# Designing a minibinder for Mediator subunit 21

The target is Mediator of RNA polymerase II transcription subunit 21, from Mesangiospermae.

Target sequence: MSAAFVKAAKQFDALVAALPLSDGCEEAQLKRIAELQAESDVVGQELQKQLEAAEKELKQVQELFNQATDNCLNLKKPE

Starting binder: SNSIAEYYDKQLIKKAKKLVKILKKIIKGLKKLLKLGGDDDDDDEEEEIEELEEEVEEAEELVDLAAEGKVDPPDTAKIVIKLAKKVIRKARN

The predicted pose of the binder on its target:
């Protein structure tokens, strides 16, 4: 039998590493996409937490700023 | 004495410093999302985020100067407040 045809598994292993291949590339791309999606989800969740923390802190800074500018002589204390 | 004014100034600096730290984390997250989710070469969005990052770093320096008594704390807080609104709006979009 032709050794060239047995090559499909062996020669293809070498070519797969060097050339555009459909089987391994598709599965690797899908795995890559899933990993990127999972990482993006984690980053997005952390970002949402930081946004909520920033909004809370911003309100506090704004309130302190308003109190300070409304009463330059500081007749009021923060509660 | 003006110990009440110093109390407000110290609280403003303390809160502004915390807010800047949070903004830095938000900027870092935005840059990571842009890299991960958008293989779009949206140069405008990347440039806008980099501008915000520079502004946050400048605000951090101002807060540090205010803590040293070299910059007026209310003026620094106003800058940080404005910057925080910009960063939050960007992150929500």
């Amino acid at each position: 039998m032709s050794a060239a045809f047995v090559k499909a598994a062996k020669q293809f292993d070498a070519l797969v590493a060097a050339l555009p291949l459909s089987d391994g590339c598709e599965e690797a791309q899908l795995k890559r996409i899933a990993e990127l999606q999972a990482e993006s989800d984690v980053v997005g969740q952390e970002l949402q937490k930081q946004l909520e923390a920033a909004e809370k802190e911003l309100k506090q800074v704004q309130e302190l700023f308003n109190q300070a500018t409304d009463n330059c002589l500081n007749l009021k204390k923060p509660e | 004495s003006n110990s009440i004014a110093e109390y407000y100034d110290k609280q403003l600096i303390k809160k502004a410093k915390k807010l800047v730290k949070i903004l830095k984390k938000i900027i870092k997250g935005l840059k990571k999302l842009l890299k991960l989710g958008g293989d779009d070469d949206d140069d405008d969005e990347e440039e806008e985020i980099e501008e915000l990052e520079e502004e946050v770093e400048e605000a951090e320096e101002l807060v540090d100067l205010a803590a040293e008594g070299k910059v007026d704390p209310p003026d620094t807080a106003k800058i940080v407040i404005k910057l925080a609104k910009k960063v939050i709006r960007k992150a929500r979009n």

All structures and binding effects described here are computed predictions, not laboratory measurements.

## Both ends of the binding surface

What does p.Ala5Gln do at the start of the binder's first helix, where alanine has no lasting contact with the target? Predicted binding is essentially unchanged, so the starting design remains the incumbent, the best so far and the base for the next mutant. Gln5 only grazes target Ala68 and Cys72, and binder Tyr8 gains a hydrogen bond to target Asn71, apparently to little effect.

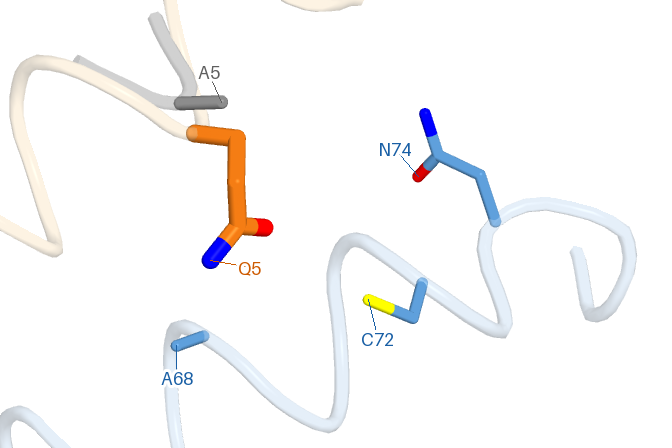
Binder mutation p.Ala5Gln, with the old side chain gray, the new one orange, and target Ala68, Cys72 and Asn74 blue. Here and below, any dashes link polar atoms that lie close in one sampled model; the discussion ignores those that don't recur across predictions.

How does p.Ile26His + p.Leu33Lys fare, given that binder Ile26 rests against target Leu47, Gln50 and Leu51, and binder Leu33 against target Val43? This mutant is predicted to bind far worse. It cannot be placed reliably on the target. Polar histidine may suit the target's leucines poorly, though either mutation could be responsible.

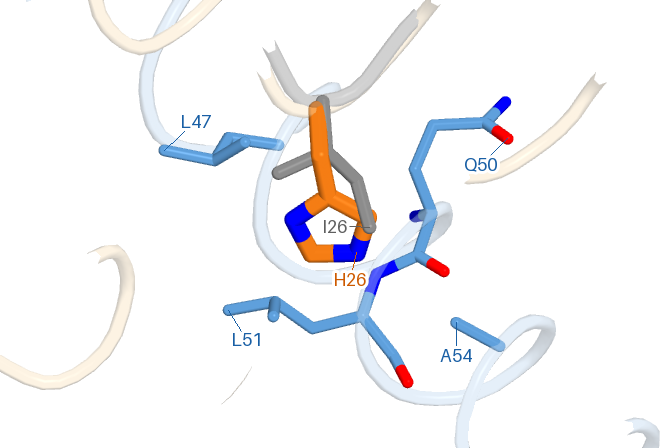
Mutation p.Ile26His, overlaid on the incumbent's pose, with target Leu47, Gln50 and Leu51.

What about p.Tyr8Phe + p.Ile88Phe, where the tyrosine meets target Leu64 and Gln67, and the third-helix isoleucine meets target Leu51, Ala54 and Glu55? The result is a poorer predicted binder. Its placement is uncertain, but a rigid ring may be too bulky at binder position 88.

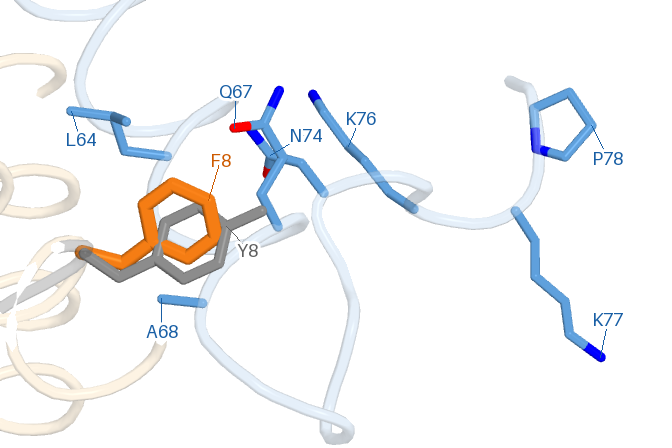
Mutation p.Tyr8Phe with target residues including Leu64, Gln67 and Ala68.

And p.Leu33Asp + p.Ile88Leu, which puts an acid in place of the leucine touching target Val43 and reshapes that same isoleucine? It is predicted to be harmful. No dependable binding geometry emerges; the new charge, the altered branching or both might be the cause.

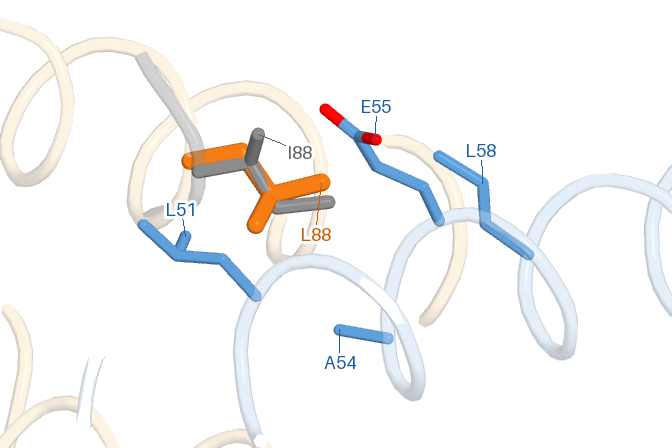
Mutation p.Ile88Leu, overlaid on the incumbent's pose, with target Leu51, Ala54, Glu55 and Leu58.

## The stretch from target Glu39 to Leu58

Binder Gly29 only brushes target Val43, and binder Glu46, on the second helix, makes no regular target contact. What follows from p.Gly29Leu + p.Glu46Leu? The mutant is a better predicted binder and becomes the incumbent. Leu29 lies against target Val43, Glu46, Leu47 and Gln50, while binder Leu46 stays out of the interface. Leucine probably fills space that glycine leaves empty, and it favors a helix, although the two mutations are not tested separately.

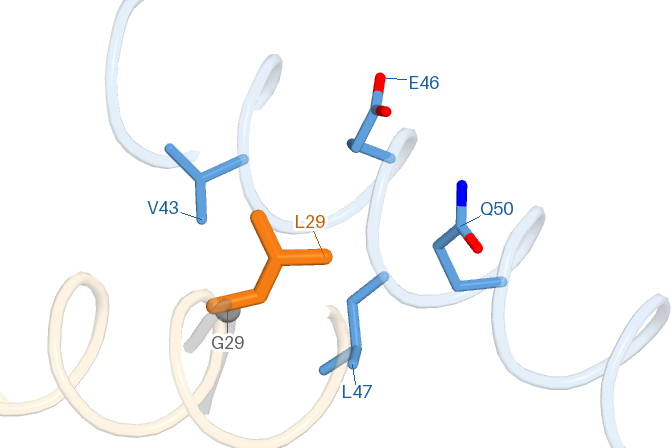
Mutation p.Gly29Leu with target Val43, Glu46, Leu47 and Gln50.

What happens with p.Ala84Arg + p.Arg92Val, when the alanine touches target Leu58, and the arginine touches target Leu51 and forms a salt bridge with Glu55? The pair is predicted to be very harmful. The complex is too uncertain to read, but plausibly a long, charged side chain crowds position 84, and valine cannot keep the salt bridge.

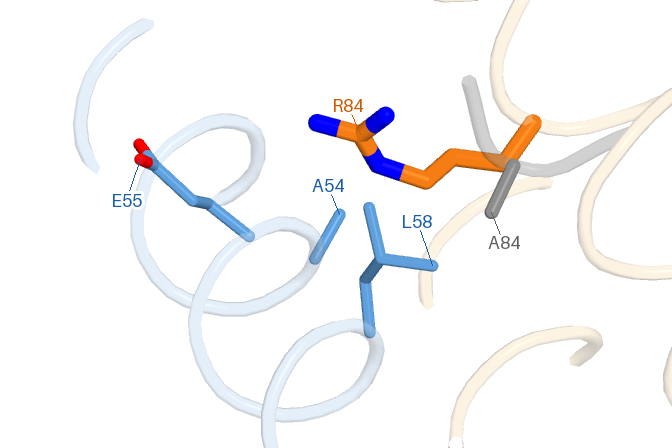
Mutation p.Ala84Arg with target Ala54, Glu55 and Leu58.

How about p.Ile26Leu + p.Leu36Glu, changing the isoleucine against target Leu47, Gln50 and Leu51 and the leucine against target Glu39 and Ser40? This is a much poorer predicted binder. Leu26 loses target Leu47, Glu36 holds no lasting contact, and binder Lys15 loses its salt bridge to target Glu57. Looser packing and repulsion from target Glu39 may both contribute.

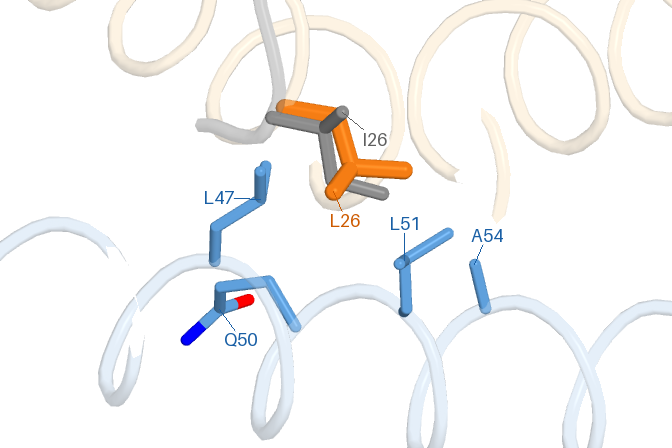
Mutation p.Ile26Leu with target Leu47, Gln50 and Leu51.

Binder Leu29 covers target Val43, Glu46, Leu47 and Gln50, whereas binder Lys85 just skims target Leu58 and Gln62. Does p.Leu29Ile + p.Lys85Arg matter? It is predicted to bind far worse. With no trustworthy pose, contacts cannot explain this, though isoleucine's branch near the backbone might fit position 29 badly.

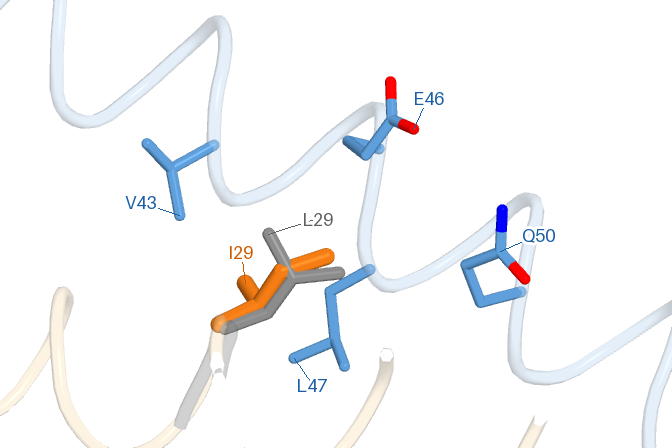
Mutation p.Leu29Ile, overlaid on the incumbent's pose, with target Val43, Glu46, Leu47 and Gln50.

## Around target Phe65 and Asn71

What comes of p.Tyr8Leu + p.Pro74Ile, replacing the tyrosine on target Leu64 and Gln67 and the proline on target Phe65? Together they are predicted to be helpful, and both join the incumbent. Leu8 meets target Gln67, Ala68 and Asn71, Ile74 reaches target Ala68 as well as Phe65, and binder Leu12 gains target Val61. Aliphatic side chains closing around the small Ala68 may explain the gain, which cannot be assigned to either mutation alone.

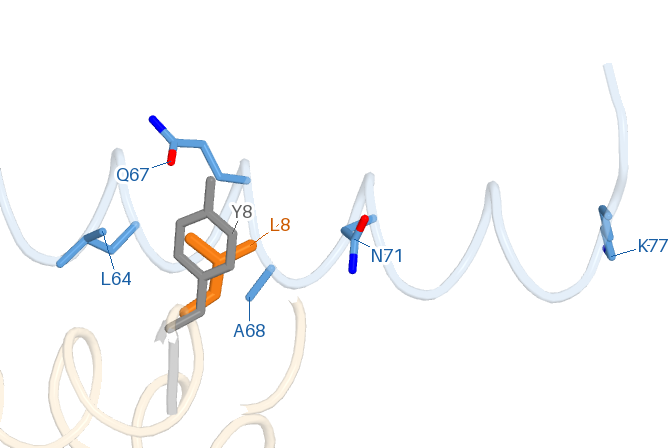
Mutation p.Tyr8Leu with target Leu64, Gln67, Ala68 and Asn71.

Does p.Ile4Met change anything, where isoleucine lightly brushes target Asn71? It is predicted to be harmless but no help, and the incumbent stays. Met4 finds no consistent partner, suggesting a position at the fringe of the interface.

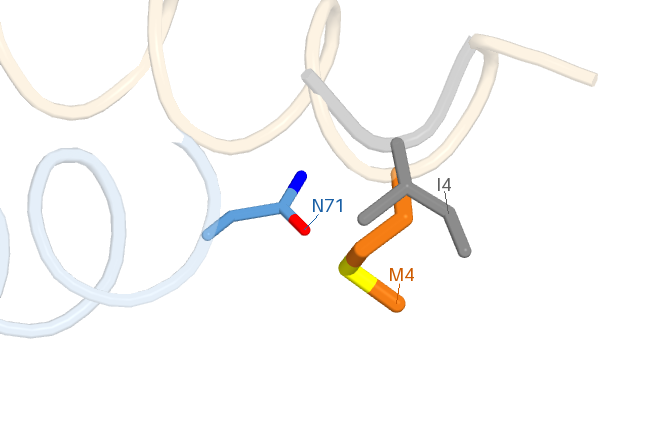
Mutation p.Ile4Met with target Asn71.

## The middle, around target Ala54

Binder Leu19 sits among target Ala54, Glu57, Leu58 and Val61, and binder Lys78 lies along target Phe65. What does p.Leu19Tyr + p.Lys78Phe bring? A far poorer predicted binder results. Its position on the target is unresolved; tyrosine may overfill the central site, though the phenylalanine could share the blame.

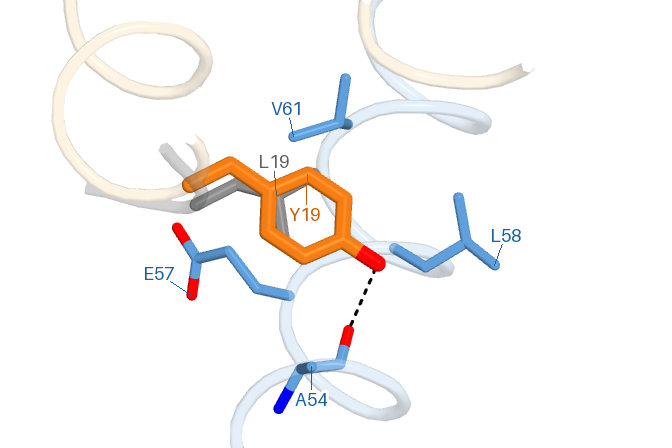
Mutation p.Leu19Tyr with target Ala54, Glu57, Leu58 and Val61.

What if p.Ala84Ile alone enlarges the alanine facing target Leu58? The mutant is predicted to bind worse. Ile84 reaches target Ala54 and Leu58, and binder Lys15 and Lys85 pick up contacts. However, binder Leu19 loses target Ala54 and Leu58, and binder Leu12 loses target Val61. Extra bulk here seems to displace the first helix's own packing.

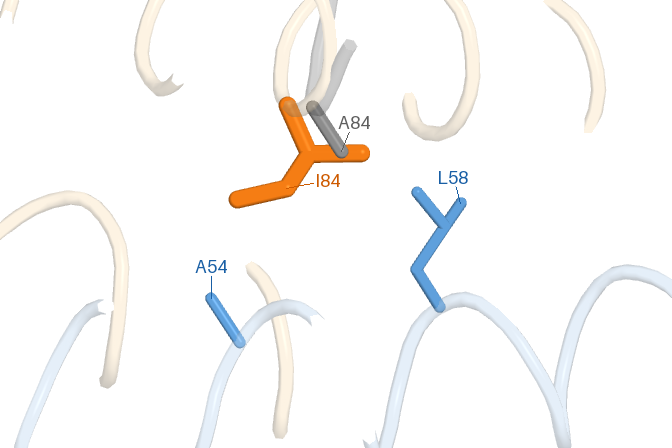
Mutation p.Ala84Ile with target Ala54 and Leu58.

How does p.Ile22Trp + p.Leu30Tyr do, with the isoleucine spanning target Gln50, Ala53, Ala54 and Glu57, and the leucine touching target Leu47? It is predicted to be strongly harmful. Trp22 adds a hydrogen bond to target Gln50, but Tyr30 scarcely reaches Leu47. Salt bridges vanish from binder Lys15 and Lys18 to target Glu57, and from binder Lys32 to target Glu39, perhaps because the large rings shift the helix.

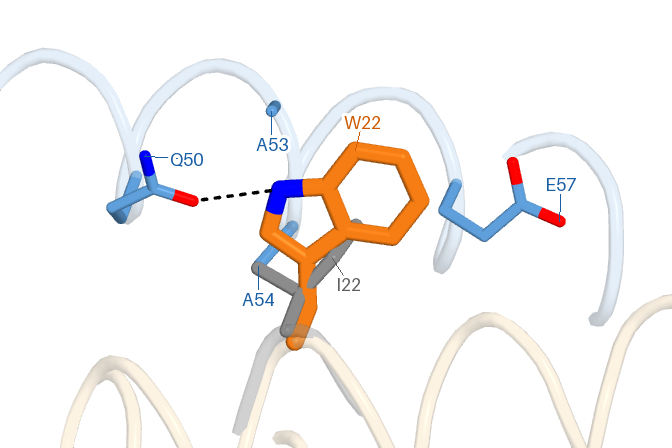
Mutation p.Ile22Trp with target Gln50, Ala53, Ala54 and Glu57.

## The edge beside target Val43

What does p.Leu33Gln do on its own, replacing the leucine on target Val43? This mutant is predicted to bind better and takes over as incumbent. Gln33 only skims target Val43, Gly44 and Leu47, so contacts do not explain the gain. A neutral polar side chain may suit this edge; the earlier lysine and aspartate are charged, but each comes with a second mutation.

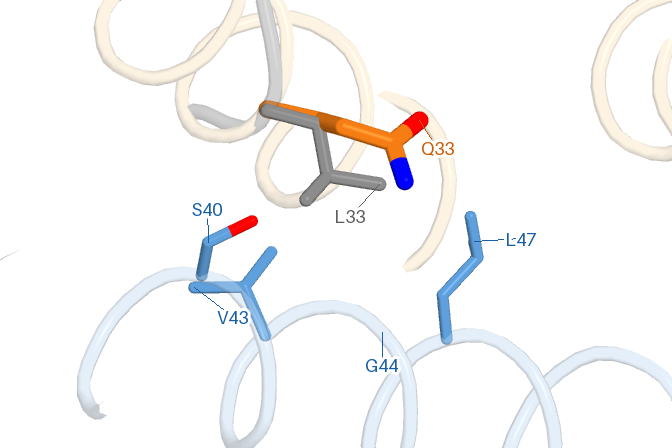
Mutation p.Leu33Gln with target Ser40, Val43, Gly44 and Leu47.

## The stretch from target Leu58 to Ala68

Binder Asp9 has only glancing contact with target Ala68, as does binder Lys85 with target Leu58 and Gln62. Where does p.Asp9Ser + p.Lys85His lead? Predicted binding stays about level, and neither mutation is kept. His85 settles against target Leu58, while Ser9 has no regular partner and binder Ile74 loses target Ala68, so gain and loss may cancel.

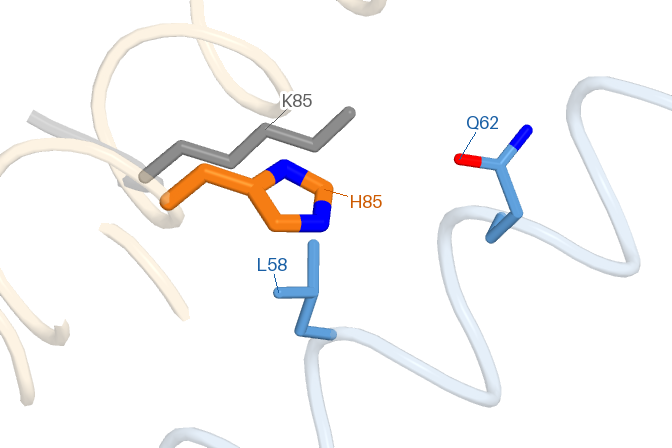
Mutation p.Lys85His with target Leu58 and Gln62.

And p.Asp9Asn, which removes the charge from that aspartate near target Ala68? It is predicted to be neutral, leaving the incumbent in place. Asn9 makes the same faint contact, so charge here appears unimportant.

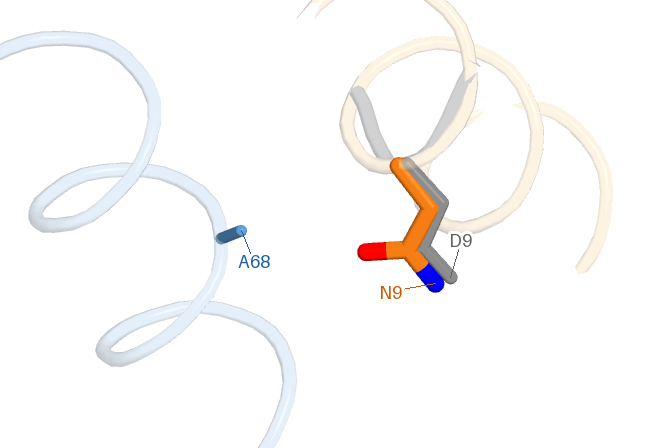
Mutation p.Asp9Asn with target Ala68.

What of p.Leu12Ile + p.Lys78Val, where the leucine meets target Val61, Leu64 and Phe65, and the lysine also meets Phe65? The mutant is predicted to bind about equally well and is not adopted. Ile12 retains only target Leu64, and Val78 keeps Phe65. Binder Lys32 gains packing against target Glu39, while binder Leu19 and Leu36 lose target Val61 and Val43, respectively. The contacts leave unexplained why these losses cost so little.

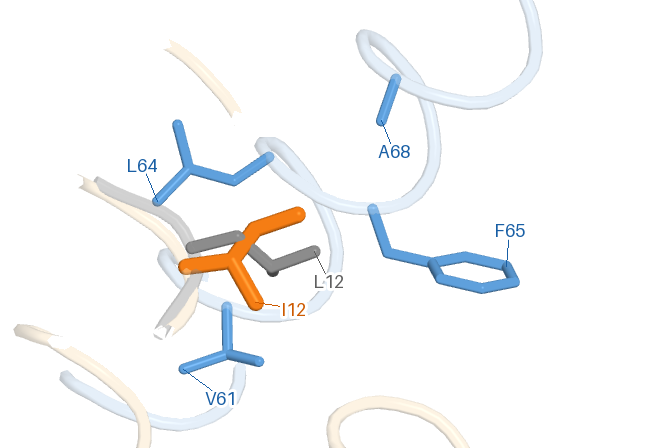
Mutation p.Leu12Ile with target Val61, Leu64, Phe65 and Ala68.

## The whole interface

The best design carries p.Tyr8Leu + p.Gly29Leu + p.Leu33Gln + p.Glu46Leu + p.Pro74Ile. It is a far better predicted binder than the starting design, with a confidently modelled interface.

Final binder: SNSIAEYLDKQLIKKAKKLVKILKKIIKLLKKQLKLGGDDDDDDELEEIEELEEEVEEAEELVDLAAEGKVDPIDTAKIVIKLAKKVIRKARN

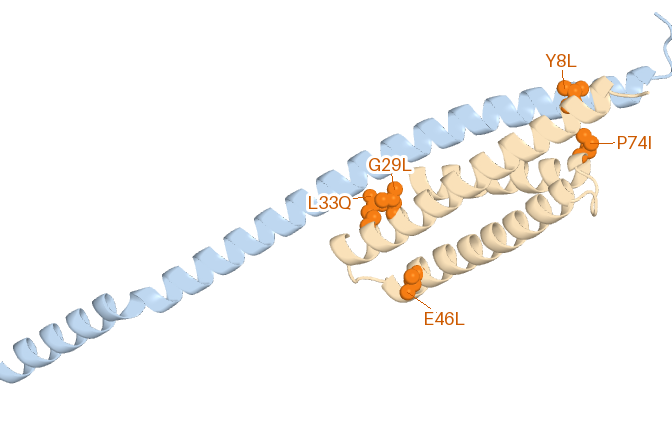
The final complex, with the target pale blue, the binder pale orange, and side chains that differ from the start as orange spheres.

What, then, does this target want? The predictions favor aliphatic side chains along its helical stripe of Leu47, Leu51, Ala54, Leu58, Val61 and Phe65. Binder Leu12, Leu19, Ile22, Ile26, Leu29 and Leu30 supply these from the first helix, and Ile74, Ile81, Ile88 and a small Ala84 from the third, with Leu8 and Leu36 covering the ends. Alongside, the favored design has positive Lys15 and Lys18 facing target Glu57, Arg92 facing target Glu55, and neutral, polar Gln33 at the edge. Binder positions 4, 5 and 9 appear to matter little.

The predictions argue against bulk at binder position 84. More tentatively, because the evidence comes from paired mutations, they disfavor aromatic rings at 19, 22, 30 and 88, histidine at 26, charge at 33, an acid at 36, loss of Arg92, and even swaps between leucine and isoleucine at 26, 29 and 88.